Interviewer: How does a small helical binder grip a surface where aromatic rings, cysteines and acidic side chains lie close together? That is the problem posed by this site on peptide methionine sulfoxide reductase, MsrA, an enzyme that repairs oxidized methionine.

The target sequence is: MEKATFAAGCFWGVQVKFARLDGVISTQVGFTGGHKENPTYEEVCSDETGHAEAVEVTFDPEKISYEQLLDVFWSIGKGVDVGSQYRSAIFYHSEEQKKLAEKSKPPLAVTKIVPASTFWRAEEYHQEYYKKTGRCGC

The starting minibinder, 74 residues long, is: DRDDEYDFDREQLEDLIFEFLDFIKRFQRFVEKADKKDDLDDSTKEKIPRYRRLIVKKFKNLEKFLKIIIEYAQ

Predicted structure:
């Protein structure tokens, strides 16, 4: 099993896009890329922690490739420029992921491609929010 | 295609609107519970101004997103 971490705006909708893919074993939503340890959602919303909202995807590389996950990521687009919380970023877990992400990046994309760091799982009510509330964000 | 770009922006806008409405609902539930108490503890009193600041922040996020959409359409 392998992990991939993506930030592409509000993680409620982003989680749906990855969780439904065949070969994705699990997903979680959380905060990463910033400096505050053990951040709360409220702290991240201040945009003072440096964290982005992100989805961590655990996948079976024999069933779905990292390149296929990247195709899904780029279909979500640029992120929302309303604060660092909603920024577009790829957090790579290996040099291979870095190379593939850089190769896949569209010429005008502003997405940051950076090393993965500590992933702080968001509060449980954020996990699978649209599935639990019966609303599809797609 | 412009239709594909519009659908993407609509989904992101919907996510932000839902996030705002969910936060309002949580605040309303918090206020209702506080109103049923004759004596509020310090933890409860501290949460009211935090919720107020977060509501304002979420509204400002929506405003920024709407400005981006308007500029794109022009």
């Amino acid at each position: 099993m392998e992990k991939a971490t993506f930030a592409a705006g509000c993680f409620w909708g982003v989680q749906v896009k990855f969780a439904r893919l065949d070969g994705v074993i699990s997903t979680q939503v959380g905060f990463t890329g910033g400096h505050k340890e053990n951040p709360t959602y409220e702290e991240v919303c201040s945009d003072e922690t440096g964290h982005a909202e992100a989805v961590e995807v655990t996948f079976d590389p024999e069933k779905i490739s990292y390149e296929q996950l990247l195709d899904v990521f780029w279909s979500i687009g640029k992120g929302v420029d309303v604060g660092s919380q909603y920024r577009s970023a790829i957090f790579y877990h290996s040099e291979e992921q870095k190379k593939l992400a850089e190769k896949s990046k569209p010429p005008l994309a502003v997405t940051k491609i950076v090393p993965a760091s500590t992933f702080w799982r968001a509060e449980e009510y954020h996990q699978e929010y649209y599935k639990k509330t019966g609303r599809c964000g797609c | 295609d412009r239709d594909d770009e519009y659908d993407f922006d609509r989904e992101q806008l919907e996510d932000l609107i839902f996030e705002f409405l969910d936060f309002i609902k949580r605040f309303q539930r918090f206020v209702e519970k506080a109103d049923k108490k004759d004596d509020l503890d310090d933890s409860t009193k501290e949460k009211i101004p935090r919720y107020r600041r977060l509501i304002v922040k979420k509204f400002k996020n929506l405003e920024k997103f709407l400005k981006i959409i308007i500029e794109y359409a022009q």

Designer: It lays two helices across the site, using greasy side chains, hydrogen bonds and salt bridges. Every structure and binding change here is computed, with nothing measured at the bench. Each variant is compared with the template, meaning the best design so far. Substitutions are always in the binder, and the partners I name belong to the target.

Interviewer: Take F18→D with K58→W. In helix 1, F18 rests against target Y130 and R135; in helix 2, K58 hydrogen-bonds to Y41 and Y86.

Designer: Predicted affinity falls sharply, and no reliable binding arrangement emerges. Losing an aromatic contact or crowding a polar site with tryptophan could each be responsible.

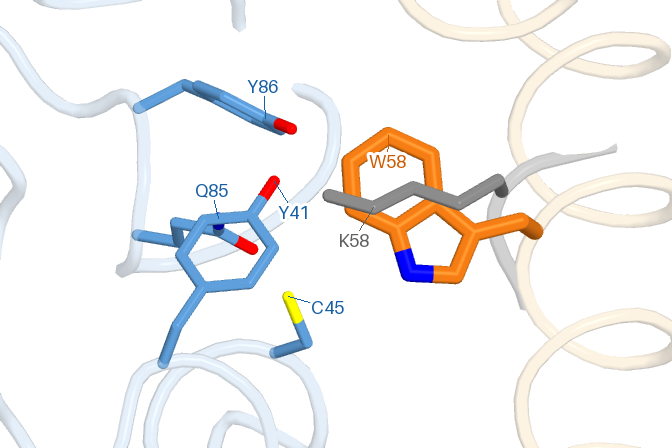
K58→W is overlaid on the template's pose near target Y41, C45, Q85 and Y86, with the old side chain gray, the new one orange and target residues blue. The close-ups each come from a single predicted structure, whose polar contacts are dashed; the text follows the consensus of the predictions, so the two can differ.

Interviewer: What about L54→I alone? That helix 2 leucine lies against target E42.

Designer: The predicted effect is positive, and this becomes the template. Isoleucine keeps E42 and adds C45, while binder Y51 now meets E42 too. Branching nearer the backbone probably fits this patch more snugly.

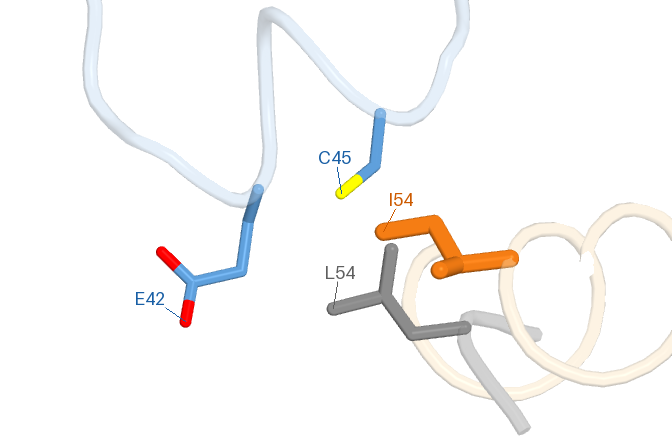
L54→I is shown with target E42 and C45.

Interviewer: And Y51→L, replacing that tyrosine beside target E42?

Designer: It is computed to be strongly unfavorable, leaving the docking uncertain. The ring may help seat this particular template, though one contact hardly explains so large a loss.

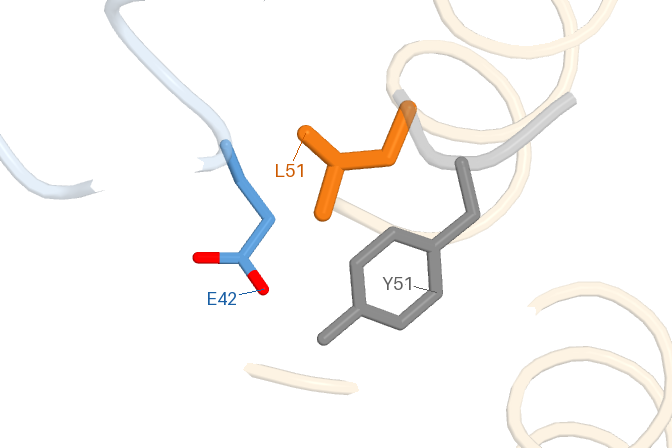
Y51→L is overlaid on the template's pose beside target E42.

Interviewer: Consider F8→Y with R26→Y, both in helix 1. F8 touches target I76 and G77; R26 pairs with E42 and leans on Y125.

Designer: The pair is predicted to weaken binding greatly, and the binder cannot be placed with confidence. The added hydroxyl may crowd the target's loop, or the lost salt bridge may matter.

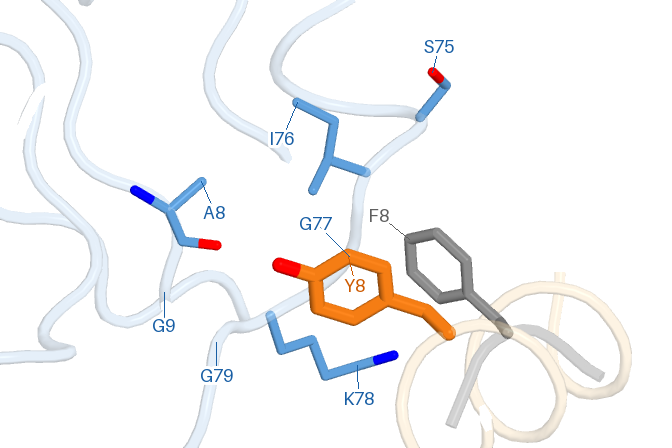
F8→Y is overlaid on the template's pose near target S75, I76, G77, K78 and G79.

Interviewer: What does Y51→W do, giving the tyrosine at target E42 a larger ring?

Designer: Predicted affinity drops steeply, with no dependable pose. Aromatic character alone seems insufficient here, and the indole may be too bulky.

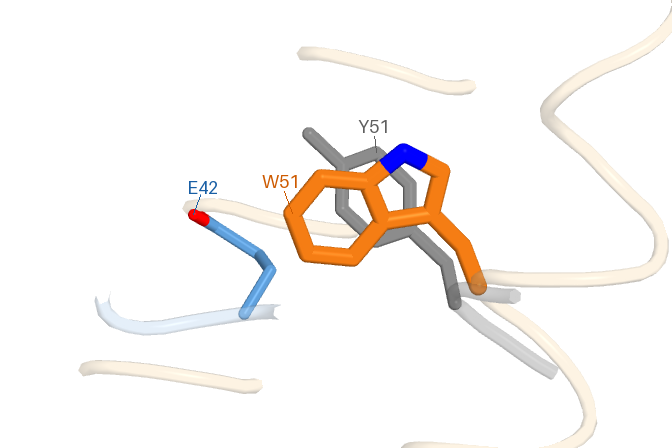
Y51→W is overlaid on the template's pose next to target E42.

Interviewer: Now F8→A, K33→E, K47→R and F65→M together. F8 sits on target I76 and G77, F65 on V80, and neither lysine has a steady partner.

Designer: This is computed to be strongly favorable, and all four are carried forward. Binder R47 and R50 both form salt bridges with target E42, while R26 loses its own. The new alanine only grazes the target, M65 keeps V80, and E33 stays unengaged. Better charge pairing and less bulk are plausible reasons, but no substitution can take sole credit.

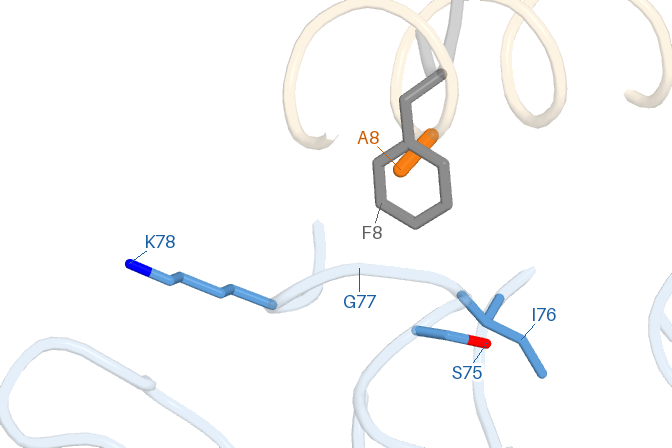
F8→A is shown beside target S75, I76, G77 and K78.

Interviewer: How about A8→I, F18→Y, E19→R and D22→A? Binder A8 skims the target around I76, and F18 touches Y130. E19 hydrogen-bonds to Y41 and Y86, near acidic E53, and D22 to Y125 and Y129.

Designer: The predicted effect is strongly negative, and no trustworthy complex forms. Arginine might seem suited to target E53, but its length and reversed charge could disrupt the tyrosine hydrogen bonds, while alanine removes others. The causes cannot be separated.

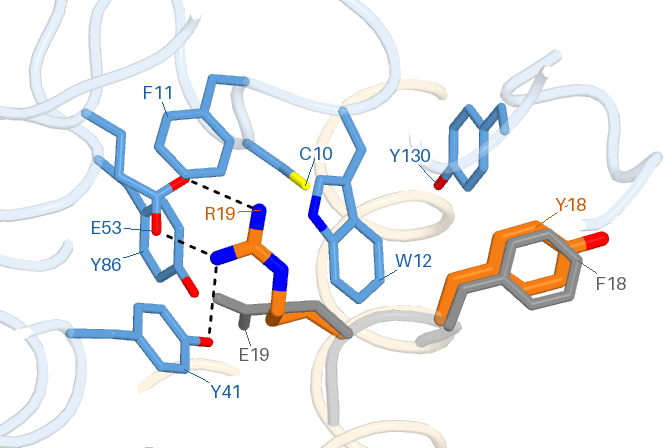
E19→R and F18→Y are shown with target C10, W12, Y41, E53, Y86 and Y130.

Interviewer: Suppose A8→L joins L16→F. The alanine has only that glancing contact, and L16, in helix 1, rests on target Y86.

Designer: Binding is predicted to weaken markedly. F16 reaches V82 as well as Y86, but L8 finds no steady partner, and binder F18 loses Y130. The extra bulk may nudge the helix out of place.

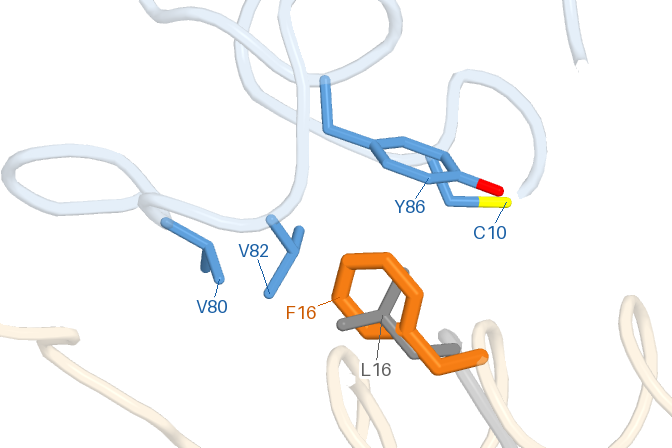
L16→F is shown among target C10, V80, V82 and Y86.

Interviewer: In helix 2, what about N61→I with L62→V? N61 just brushes target Y86, and L62 has no consistent contact.

Designer: Predicted affinity rises, so both enter the template. I61 nestles against V80, V82 and Y86, a hydrophobic patch that should suit it better than a polar amide. That is the likelier explanation, although V62, still without a partner, could contribute indirectly.

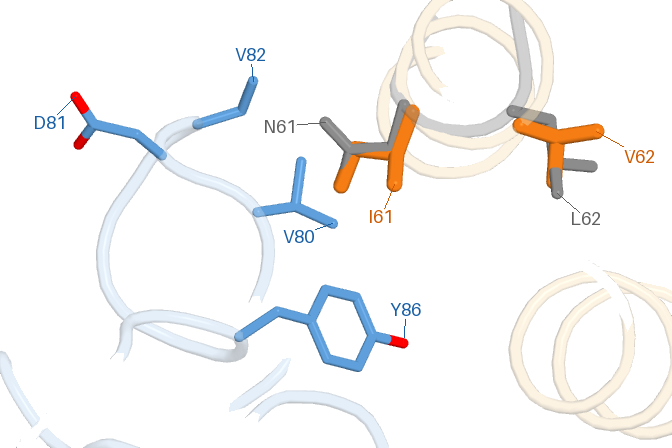
N61→I and L62→V are shown near target V80, D81, V82 and Y86.

Interviewer: Then E19→M by itself? The glutamate touches target C10 and W12 and hydrogen-bonds to Y41 and Y86, but sits near the like charge of E53.

Designer: That is computed to be unfavorable. Methionine touches all five and F11 besides, yet loses both hydrogen bonds. Those bonds apparently outweigh the added packing and any relief from repulsion.

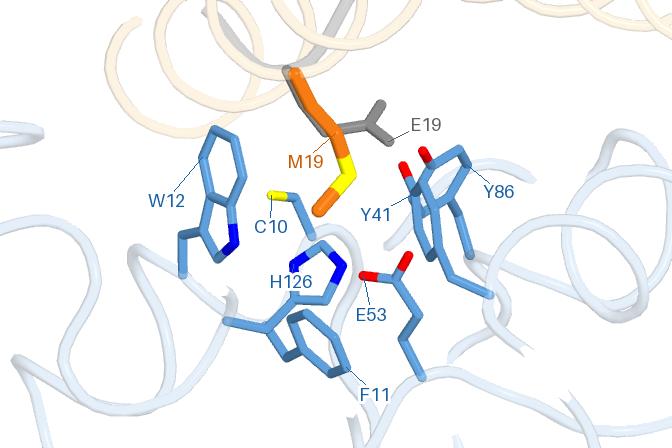
E19→M is shown with target C10, F11, W12, Y41, E53, Y86 and H126.

Interviewer: What happens with F18→W, E19→Q, F23→K and I54→T? F18 meets target Y130, E19 bonds to the two tyrosines, F23 covers Y41 and C45, and I54 touches C45 and S46.

Designer: Predicted affinity plunges, and the binder's position becomes uncertain. Making two hydrophobic contacts polar could be costly, as could the larger ring or the neutralized glutamate.

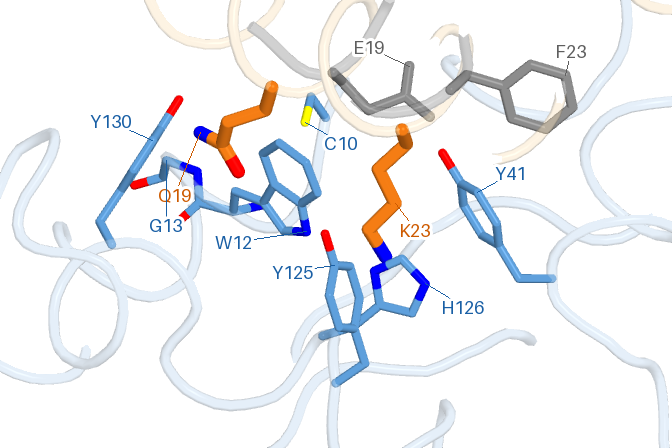
E19→Q and F23→K are overlaid on the template's pose near target C10, W12, Y41, Y125 and Y130.

Interviewer: And E46→A, at a helix 2 position with no steady target contact?

Designer: The predicted effect is neutral, and the template stays. Alanine makes no contact either, so this side chain probably matters little to the interface.

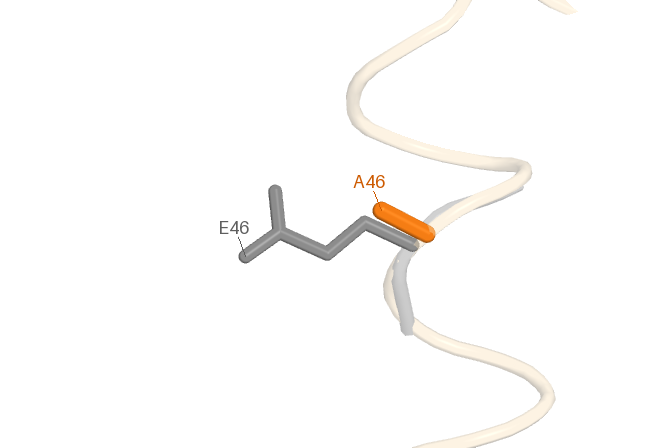
E46→A is shown with no target residue close enough to draw.

Interviewer: Take A8→L with D15→Y. Binder A8 grazes target S75, I76 and G77; D15, in helix 1, touches C10 and hydrogen-bonds to Y130.

Designer: The combination is computed to be highly unfavorable. L8 reaches S75 and Y15 adds G13, but the Y130 hydrogen bond disappears and binder M65 leaves V80. That bond may matter, though both variants containing L8 fare poorly, so bulk there is also suspect.

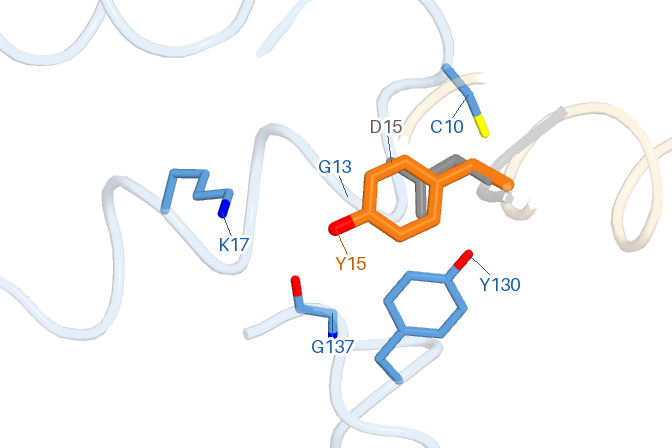
D15→Y is shown with target C10, G13, K17, Y130 and G137.

Interviewer: What of L16→M, F18→Y, E19→H and F23→S? The originals engage target Y86, Y130, the Y41 and Y86 hydroxyls, and Y41 with C45, respectively.

Designer: They are predicted to weaken binding severely. M16 adds G9, but Y18 trades Y130 for R135, H19 makes neither hydrogen bond, and S23 scarcely reaches Y41. Binder E11 also loses its salt bridge to K17. Several anchors seem to loosen at once.

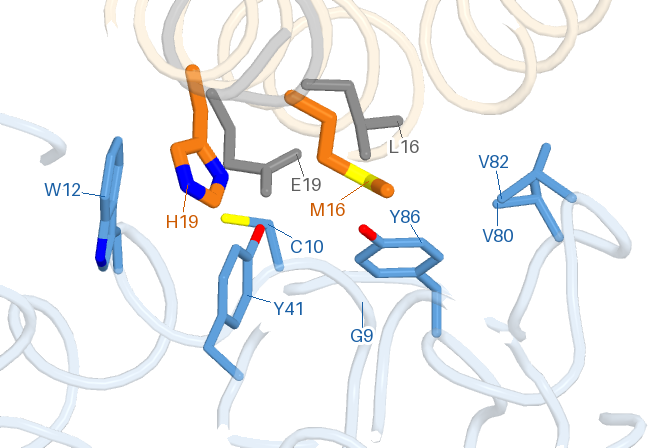
E19→H and L16→M are shown among target G9, C10, W12, Y41, V80, V82 and Y86.

Interviewer: Now Y51→L with K57→R. In this template Y51 hydrogen-bonds to target E42, and K57 forms a salt bridge with D47.

Designer: Predicted affinity is essentially unchanged, so neither is kept. L51 still touches E42. R57 retains D47 and adds hydrogen bonds to Q85 and the backbone of C45 and V82. Y51→L alone was very costly in an earlier template; either R57 compensates or the intervening substitutions make the tyrosine less important.

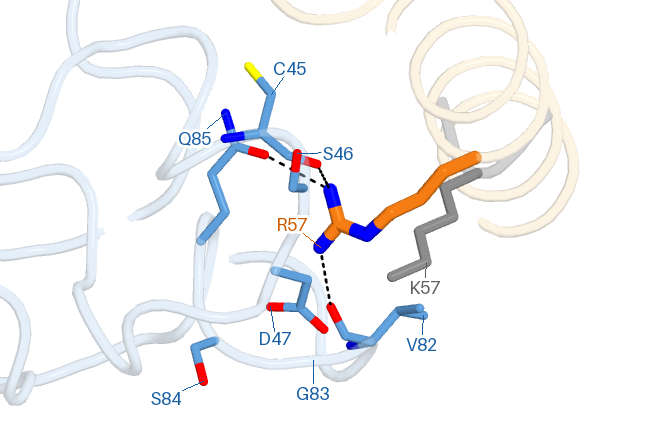
K57→R is shown with target C45, S46, D47, V82 and Q85.

Interviewer: How about A8→G, D22→E, R50→E and K57→S? Binder A8 lightly touches the target, D22 lies on W12 and bonds to Y125, and R50 and K57 pair with E42 and D47.

Designer: The predicted effect is heavily negative, and the binder shifts. G8 loses contact, E22 bonds to Y129 instead, S57 touches C45, and E50 faces the like charge of E42. Replacing two salt bridges with a repulsion is a likely contributor.

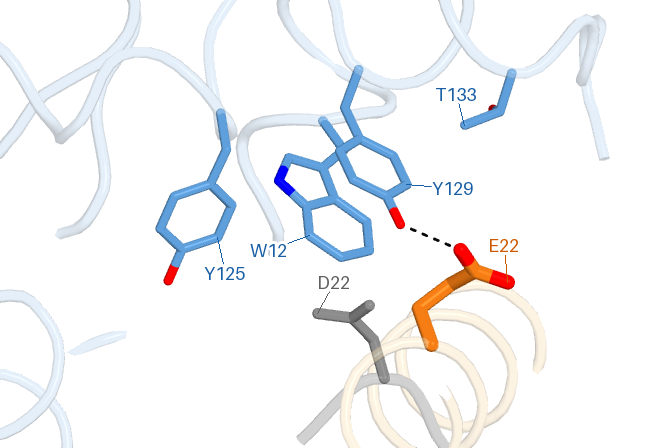
D22→E is shown with target W12, Y125, Y129 and T133.

Interviewer: And E14→R with K57→R? E14, in helix 1, has no steady partner, while K57 pairs with target D47.

Designer: The computed effect is negligible, and the template stands. R14 merely brushes Y130 and C136. R57 keeps the salt bridge and bonds to the C45 backbone, suggesting that either positive side chain serves.

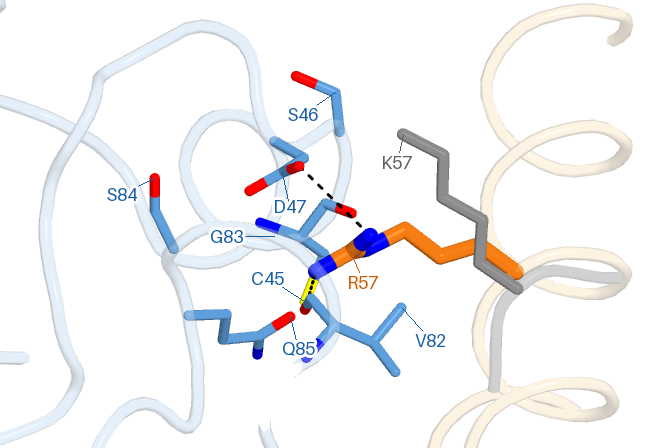
K57→R is shown near target C45, S46, D47, V82 and Q85.

Interviewer: Which design comes out best overall?

Designer: The one carrying F8→A, K33→E, K47→R, L54→I, N61→I, L62→V and F65→M. Its modelled interface is confident, and its predicted binding is far stronger than the starting design's.

Its sequence is: DRDDEYDADREQLEDLIFEFLDFIKRFQRFVEEADKKDDLDDSTKERIPRYRRIIVKKFKIVEKMLKIIIEYAQ

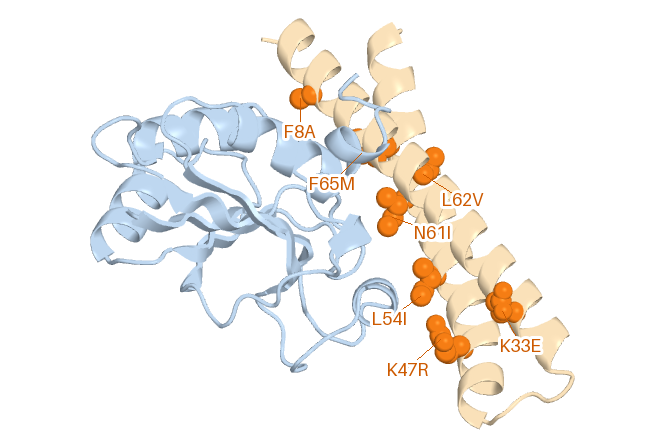
The final complex shows the target in pale blue and the binder in pale orange, with side chains that differ from the start as orange spheres.

Interviewer: So what does this target want from a binder?

Designer: On helix 1, the predictions favor acidic hydrogen-bond acceptors facing the target's tyrosines: E19 for Y41 and Y86, D15 for Y130, and D22 for Y125. The evidence is clearest for E19, the only one changed alone. Around them, binder L16, F18 and F23 supply hydrophobic packing, E11 pairs with target K17, and position 8 does best small, as alanine.

On helix 2, they favor positive side chains at 47 and 50 for target E42, and lysine or arginine at 57 for D47. Binder Y51 and K58 add hydrogen bonds to E42 and Y86. Isoleucine suits position 54 against C45, and I61 and M65 cover the patch around V80.

The predictions argue against trading hydrogen bonds for bulk, making the hydrophobic contacts polar, or placing an acid opposite target E42, though most of those warnings come from combined substitutions. Touching more of the target is not enough: the favored side chains match the chemistry they face.